The target is a DUF3795 domain-containing protein from Bacillota, a small chain rich in cysteine. The site is a patch of loops and neighbouring helices that offers aromatic side chains and exposed backbone to the binder, an antibody Fv.

Target sequence: MKMPEKMEATMIAPCGVNCLACSAHVSNKKPCPGCRAPIEEITRKGCQNCANKQCAFEQGFQWCFQCSRFPCTRIKRLDQRYRQNYNVNLIQNGSDAKNDMDAFLQVQREFFACRSCGGIIDQHHQKCSECG

Starting design: VH: DVQLQESGPSLVKPSQTLSLTCSVTGDSITRGLWSWIRKFPGNRLEYMGYVASNGLTGYNPSLKSRISITRDTSKNQYYLDLNSVTTEDTATYYCANVAKGYWGQGTLVTVSA VL: DIVLTQSPATLSVTPGNSVSLSCRASQSVSDILHWYQQKSHESPRLLIKFAKKLVSGIPSRFSGSGSGTDFTLSINSVETEDFGMYFCQQFLLEPLTFGGGTKLEIK

Modelled complex:
């Protein structure tokens, strides 16, 4: 899957995960539309029932970093898993997005763009979704 | 019971700063997004901006050079300052937590010489 | 900015009849759209969250449908207390925006 010209903020989950670089988006025959899509369009049950998304939306937040408790225990646990397994720092993502969303999106686009072919690097497999 | 109450002047002269207070009881402004919204004559609503539970602000770009939203968590109050007002800023001003459906009663502010 | 266009601007109805109010977005807002009622001299009252979720305390004659760009608020068997203004509002992208409203009035 090729990296789009402009990365949209709607592909960043409330918890800081980049849904554009998610395996369910880049590697599935039916790409995941991101966790902000209508629940019936989200194919992964874990994302349909995501506690982090539900918490943010019930408090009226678009993002977990709008919460006074950020980073909370639930976010710290998810961040630890992402740092250990995928070399992705979700707490830093939240902090960077809080500071400047447009700059954060540009950095995310550059970070996940394959230098060889311009494909999207699958964050979960750490390889280009287009060329391998 | 959650209650929001706007307070401030009902009449402001052009070029002055419109300053309003929202007093919140029954919930903490350290939870959720706390917003200012105005309703113009003719029933058009405009979302002006917010202060988040952690103090982060977001403003409508149409107002960004003139608007400031601040808060005092010890008083459970948040504030609107709108600079350099004109007669086109005449509106009913609401404080609100839109996602939870909490709205103040609204206060009419008239901008007139 | 995401523009929300509501139609009709005014809807006249005899109590007991059912109505549908339309809200169309200039781009997809997913299902992240809310519906409000505002009666004269009152603050807005939240009716429907996330396009379809009826708020606690709101009569079951109100319902919402749609996703993406086309949304509908339906009122089964309109009652006299239902007359007033109805607004849709999106919460997907900043700045948050409201529709221009539909006035529901007695025929």
């Amino acid at each position: 899957m090729k990296m789009p010209e402009k990365m949209e903020a709607t592909m960043i989950a409330p918890c800081g995960v980049n849904c554009l670089a998610c395996s369910a988006h880049v590697s599935n025959k039916k790409p995941c539309p991101g966790c902000r899509a209508p629940i019936e369009e989200i194919t992964r049950k874990g994302c349909q029932n995501c506690a982090n998304k539900q918490c943010a939306f019930e408090q009226g937040f678009q993002w977990c970093f709008q919460c006074s408790r950020f980073p909370c225990t639930r976010i710290k646990r998810l961040d630890q898993r992402y740092r250990q397994n995928y070399n992705v720092n979700l707490i830093q993502n939240g902090s960077d997005a809080k500071n400047d969303m447009d700059a954060f999106l540009q950095v995310q686009r550059e970070f996940f763009a394959c230098r060889s072919c311009g494909g999207i690097i699958d964050q979960h497999h750490q390889k280009c979704s287009e060329c391998g | 019971d959650v209650q929001l109450q706007e307070s401030g002047p009902s009449l402001v002269k052009p070029s002055q700063t419109l300053s309003l207070t929202c007093s919140v009881t029954g919930d903490s402004i350290t939870r959720g997004l706390w917003s200012w919204i105005r309703k113009f004559p003719g029933n058009r609503l405009e979302y002006m901006g917010y202060v988040a539970s952690n103090g982060l602000t977001g403003y409508n770009p149409s107002l960004k050079s003139r608007i400031s939203i601040t808060r005092d968590t010890s008083k459970n109050q948040y504030y609107l300052d709108l600079n350099s007002v004109t007669t086109e800023d005449t509106a009913t001003y609401y404080c609100a937590n839109v996602a939870k459906g909490y709205w103040g009663q609204g206060t009419l502010v008239t901008v007139s010489a | 900015d995401i523009v929300l266009t509501q139609s009709p601007a005014t809807l006249s109805v005899t109590p007991g009849n059912s109505v549908s109010l339309s809200c169309r977005a200039s781009q997809s807002v997913s299902d992240i759209l809310h519906w409000y009622q505002q009666k004269s001299h009152e603050s807005p009252r939240l009716l429907i969250k996330f396009a379809k979720k009826l708020v606690s305390g709101i009569p079951s004659r109100f319902s919402g449908s749609g996703s993406g760009t086309d949304f509908t608020l339906s009122i089964n068997s309109v009652e006299t207390e239902d007359f007033g203004m109805y607004f849709c509002q999106q919460f997907l992208l900043e700045p948050l925006t409201f529709g221009g409203g539909t006035k529901l009035e007695i025929k």

Nothing here is measured in a laboratory: every structure and outcome is a computed prediction. Binder residues carry H: or L: for the heavy or light chain and are numbered sequentially along each, while target residues have no prefix.

## Variant 1: H:S53N/L:D31M

H:Ser53, in CDR-H2, rests on Phe61 and hydrogen-bonds to the backbone of Gln66 and Ser68, while L:Asp31, in CDR-L1, lies against Pro38. Predicted binding is greatly reduced, and the starting design stays. The model finds no reliable placement, and neither replacement can be blamed alone.

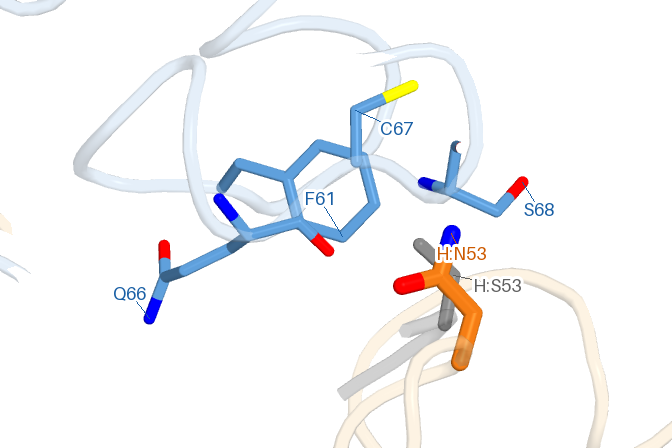
H:S53N beside Phe61, Gln66, Cys67 and Ser68, with the old side chain gray, the new one orange and target residues blue. Here and below, any dashes link polar atoms that lie close in one sampled model; some don't hold up in repeat predictions, and the text doesn't count them.

## Variant 2: H:L33Q/L:D31N

H:Leu33, in CDR-H1, covers Gly60 and Phe61, and L:Asp31 meets Pro38. Predicted affinity is higher, making this the best design so far. H:Gln33 keeps Phe61, L:Asn31 has no steady partner, and the hydrogen bond from L:Ser30 moves from the backbone of Arg36 to Ala37. Removing a negative charge near Glu40 may help, but this variant does not separate the replacements.

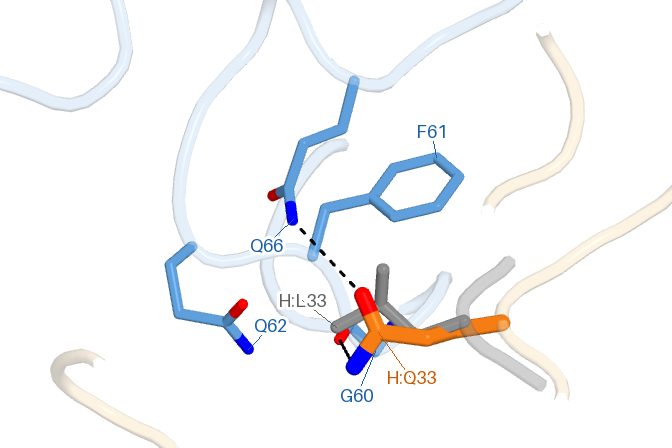
H:L33Q with Gly60, Phe61, Gln62 and Gln66.

## Variant 3: L:S30G

L:Ser30, in CDR-L1, hydrogen-bonds to the Ala37 backbone and touches Pro38. Predicted binding is improved, and the replacement is carried forward. Glycine only grazes the target, but L:Asn31 now contacts Ile39 and bonds to its backbone, while framework L:Ser67 reaches Pro38. A smaller, more flexible residue probably lets its neighbours settle closer.

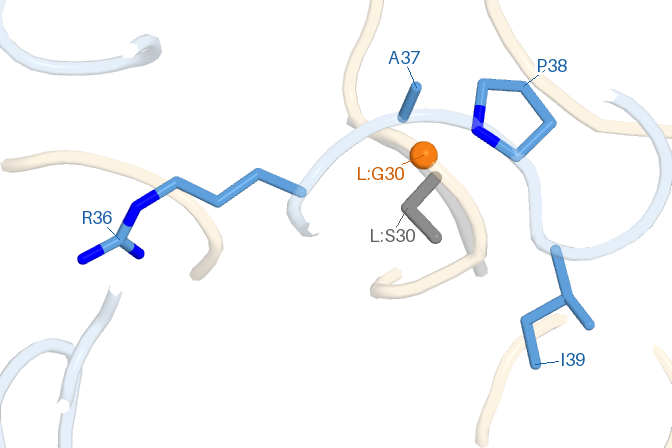
L:S30G alongside Arg36, Ala37, Pro38 and Ile39.

## Variant 4: L:N31G

This replacement removes the amide that engages Ile39. The variant is far less likely to bind, by the model, so asparagine stays. Glycine makes a backbone hydrogen bond with Arg36, while distant CDR-H2 loses packing on Phe65 and Gln66. The whole antibody appears to shift, perhaps because consecutive glycines leave CDR-L1 too loose.

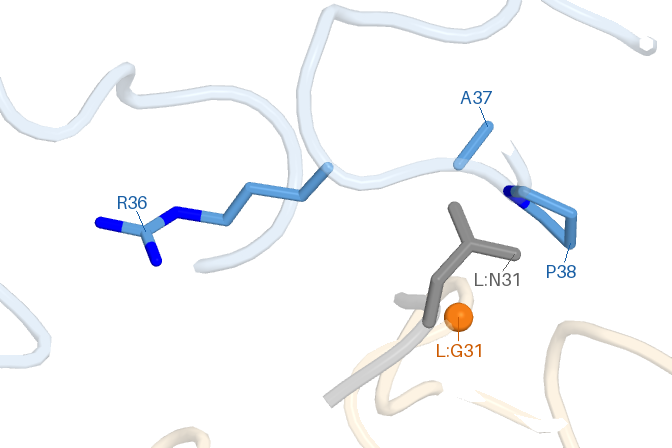
L:N31G near Arg36, Ala37 and Pro38, with the old binder laid onto the new pose.

## Variant 5: L:L92V

L:Leu92, in CDR-L3, leans on Arg36 and Phe57. Predicted binding is essentially unchanged, and leucine is retained. The shorter valine misses Phe57 but packs against Arg36 and makes a backbone hydrogen bond to it, which may compensate. L:Asn31 also releases Ile39, suggesting that this contact is not indispensable.

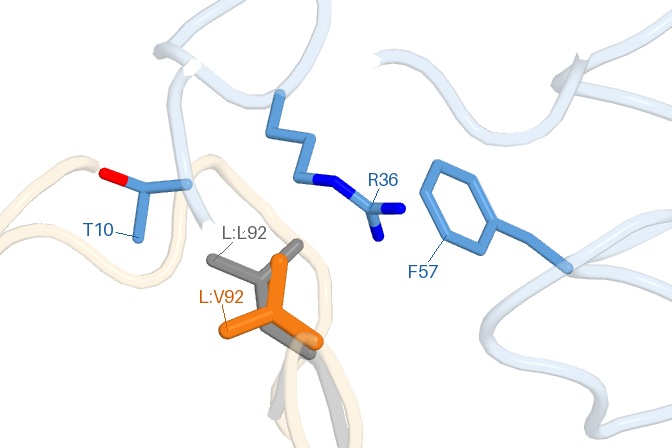
L:L92V with Thr10, Arg36 and Phe57.

## Variant 6: H:S53D/L:F50Y

H:Ser53 bonds to the backbone of Gln66 and Ser68, and L:Phe50, in CDR-L2, lies across Phe57 and Glu58. Predicted affinity is much lower, and both replacements are dropped. No dependable complex emerges. Aspartate cannot donate hydrogen bonds as serine does, a plausible cause, although the added tyrosine hydroxyl may also matter.

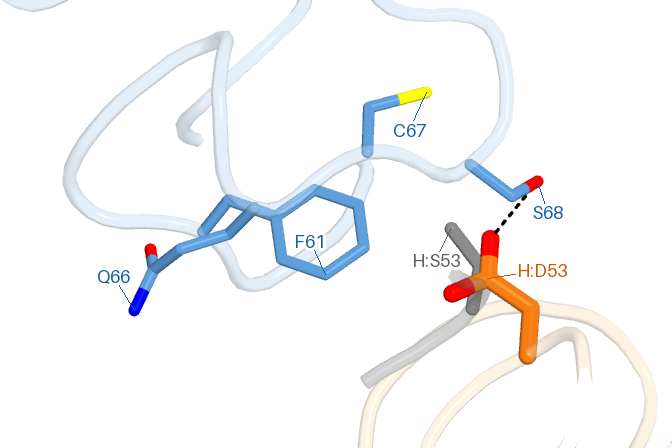
H:S53D beside Phe61, Gln66, Cys67 and Ser68.

## Variant 7: H:G32A

H:Gly32, in CDR-H1, only brushes Gln59 and Phe61. With a methyl group added, predicted binding is sharply reduced, so glycine remains. Alanine finds no lasting contact, and the light chain loses contacts with Ile39 and Phe57. Local contacts do not explain this, though the loop may need a backbone shape that favors glycine.

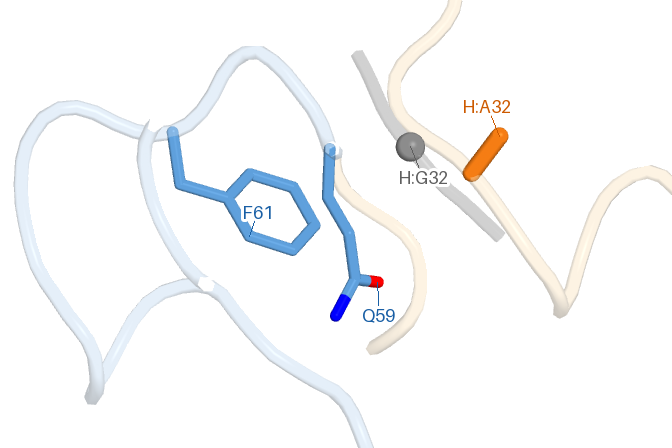
H:G32A near Gln59 and Phe61.

## Variant 8: L:F50L

Leucine replaces the ring that covers Phe57 and Glu58. Predicted affinity is far lower, and phenylalanine is kept. Leucine scarcely reaches Glu58, and contacts in three other loops slip. Hydrophobicity alone seems insufficient against this helix, which probably needs a broad, flat ring.

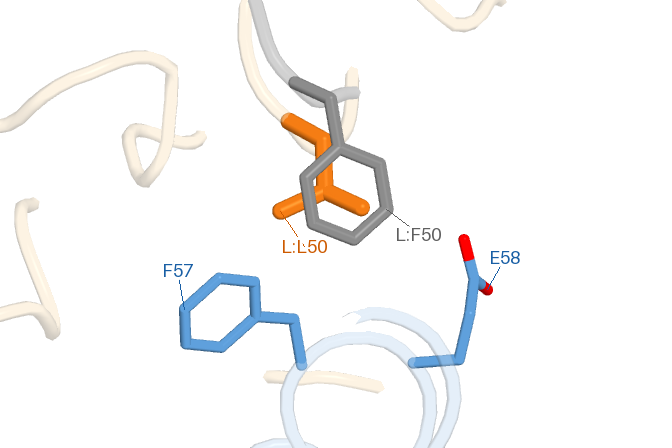
L:F50L with Phe57 and Glu58.

## Variant 9: H:N54G

H:Asn54, in CDR-H2, hydrogen-bonds to the Phe65 backbone, pairs backbone to backbone with Gln66, and nestles against Gln66, Cys67 and Ser68. By the model, the variant is much less likely to bind, and it is set aside. Its placement becomes uncertain, suggesting that asparagine anchors the antibody to this loop.

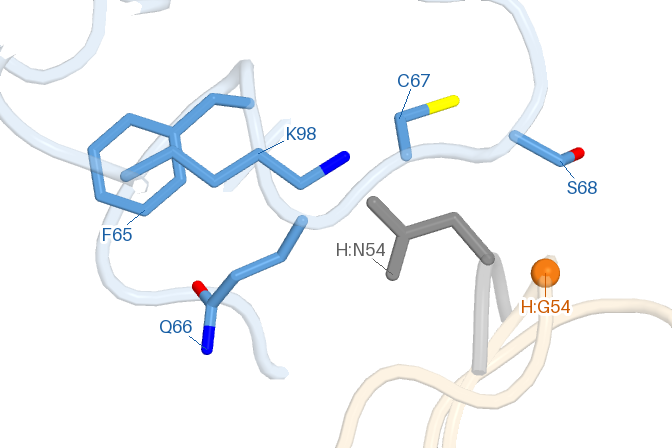
H:N54G laid onto the earlier design's pose, near Phe65, Gln66, Cys67, Ser68 and Lys98.

## Variant 10: L:F91Q

L:Phe91, in CDR-L3, touches Phe57 and Gly60, and its backbone bonds to Gln62. Predicted binding is improved, giving a new best design so far. Glutamine gives up Phe57 but keeps the other contacts, while H:Gln33 gains Gly60 and L:Leu96 gains Gln62. A slimmer, polar side chain may let both chains close around this target loop.

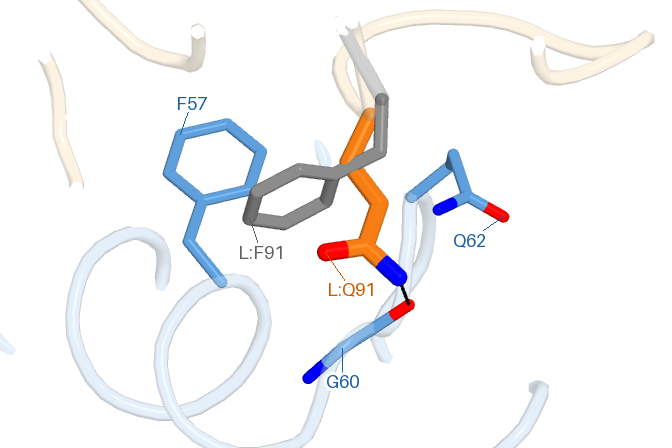
L:F91Q among Phe57, Gly60 and Gln62.

## Variant 11: H:A99K

H:Ala99, in CDR-H3, lightly touches Glu58, Gln59 and Gly60. Predicted affinity is much lower with lysine, so alanine stays. The model settles on no clear arrangement. Although Glu58 offers an opposite charge, there is probably too little room for so long a side chain.

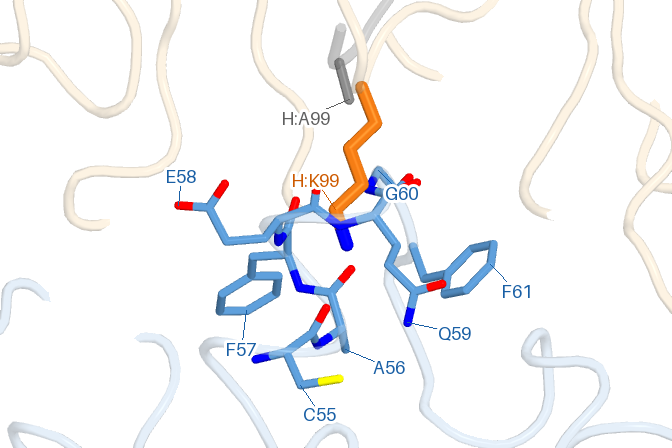
H:A99K laid onto the earlier design's pose, beside the target stretch from Cys55 to Phe61.

## Variant 12: L:L92T

L:Leu92 now packs against Arg36 and Phe57 and bonds to Arg36 through its backbone. Predicted binding is reduced, and leucine again remains. Threonine keeps only the hydrogen bond, and its CDR-L3 neighbours lose contacts with Arg36 and Gln62. Since similarly shaped valine is tolerated earlier, polarity is the likelier problem than size.

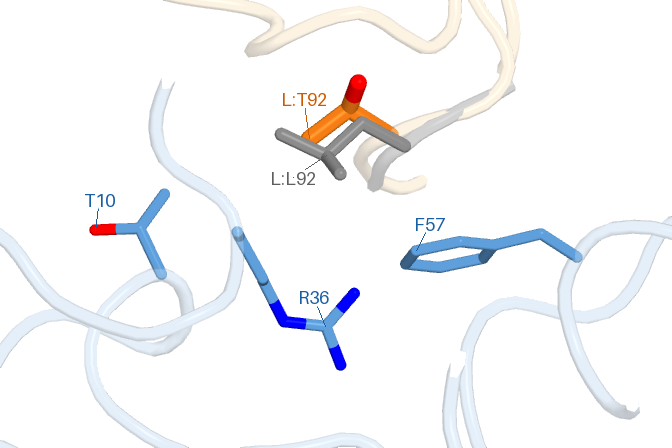
L:L92T with Thr10, Arg36 and Phe57.

## Variant 13: H:A52P/H:L56P

In CDR-H2, H:Ala52 meets Gln66, and H:Leu56 rests on Phe65 and Lys98. The model rates this variant less likely to bind, and neither proline is kept. H:Pro52 still touches Gln66, H:Pro56 hardly reaches Lys98, and H:Ser53 trades both hydrogen bonds for packing. Lost hydrophobic contact or a distorted loop could each be responsible.

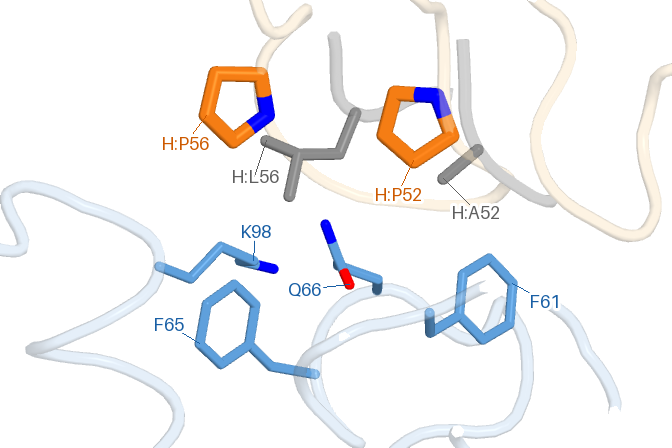
H:A52P/H:L56P with Phe61, Phe65, Gln66 and Lys98.

## Variant 14: H:Q33L

H:Gln33, lying on Gly60 and Phe61, reverts to leucine. Predicted affinity is about the same, and glutamine stays. Leucine covers the same residues, so size seems to matter more than polarity. This hints that L:D31N supplies the gain in variant 2, although the surrounding design now differs.

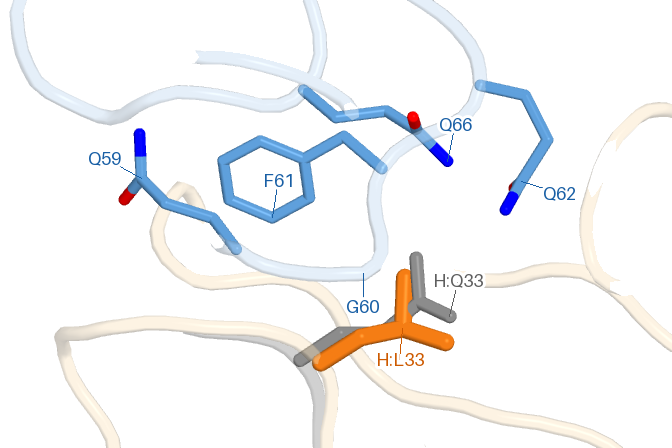
H:Q33L beside Gln59, Gly60, Phe61, Gln62 and Gln66.

## Variant 15: H:Q33Y

Tyrosine takes the same place over Gly60 and Phe61. Predicted binding is greatly reduced, and the replacement is discarded. The ring contacts Phe61 and Gln66, while H:Ser53 loses both bonds to the target backbone despite gaining another to Ser68. The extra bulk probably pushes CDR-H2 out of register.

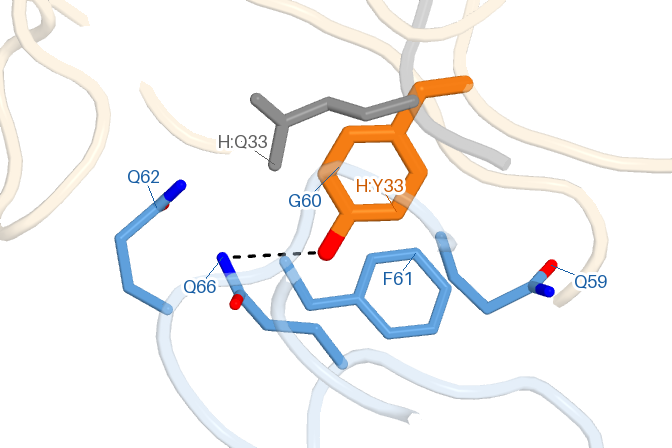
H:Q33Y beside Gln59, Gly60, Phe61, Gln62 and Gln66.

## Variant 16: H:N54G/L:G30S

H:Asn54 grips the stretch from Phe65 to Ser68, while L:Gly30 skims Arg36 to Pro38. Predicted affinity is lower, and neither replacement is adopted. H:Gly54 has no stable contact, L:Ser30 regains the Ala37 backbone, and L:Asn31 loses its bond to Ile39. Variants 3 and 9 suggest that both replacements contribute, but the contacts do not explain why the loss is milder than with H:N54G alone.

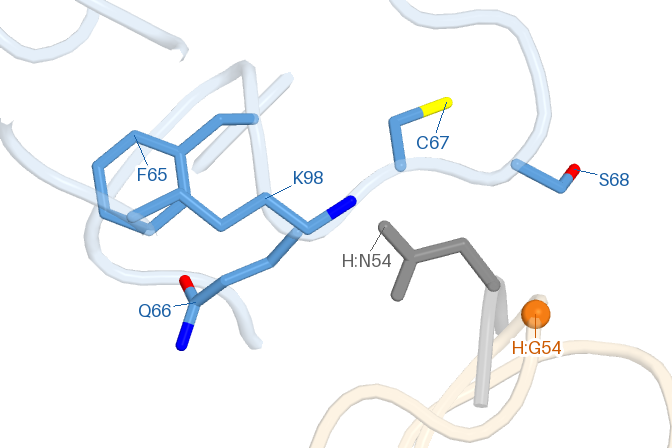
H:N54G near Phe65, Gln66, Cys67, Ser68 and Lys98.

## The final design

The best design overall is variant 10, carrying H:L33Q/L:S30G/L:D31N/L:F91Q. Its predicted binding is greatly improved over the start, and its interface is modelled with confidence.

Final sequence: VH: DVQLQESGPSLVKPSQTLSLTCSVTGDSITRGQWSWIRKFPGNRLEYMGYVASNGLTGYNPSLKSRISITRDTSKNQYYLDLNSVTTEDTATYYCANVAKGYWGQGTLVTVSA VL: DIVLTQSPATLSVTPGNSVSLSCRASQSVGNILHWYQQKSHESPRLLIKFAKKLVSGIPSRFSGSGSGTDFTLSINSVETEDFGMYFCQQQLLEPLTFGGGTKLEIK

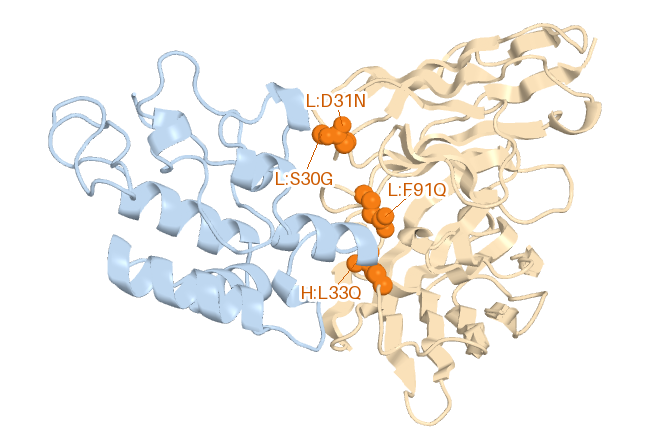
The whole final complex, with the target pale blue, the binder pale orange and side chains that differ from the start as orange spheres.

## What this target wants

The predictions favor a binder that hydrogen-bonds to the exposed backbone from Phe65 to Ser68 through small, neutral, polar side chains, H:Ser53 and H:Asn54, with hydrophobic H:Leu56 alongside. They also favor an aromatic ring at L:50 over Phe57 and Glu58, and a nonpolar leucine or valine at L:92 against Arg36.

Around Gly60, moderate size is preferred: glutamine at L:91, and glutamine or leucine at H:33. Facing Arg36 to Ile39, the favored pair is L:Gly30 followed by L:Asn31.

By the model, the things to avoid are added bulk at H:32, H:33 or H:99, glycine at H:54 or L:31, loss of the ring at L:50, and polar threonine at L:92. Prolines in CDR-H2 and larger residues at H:53 also look unfavorable, although that evidence comes only from paired replacements.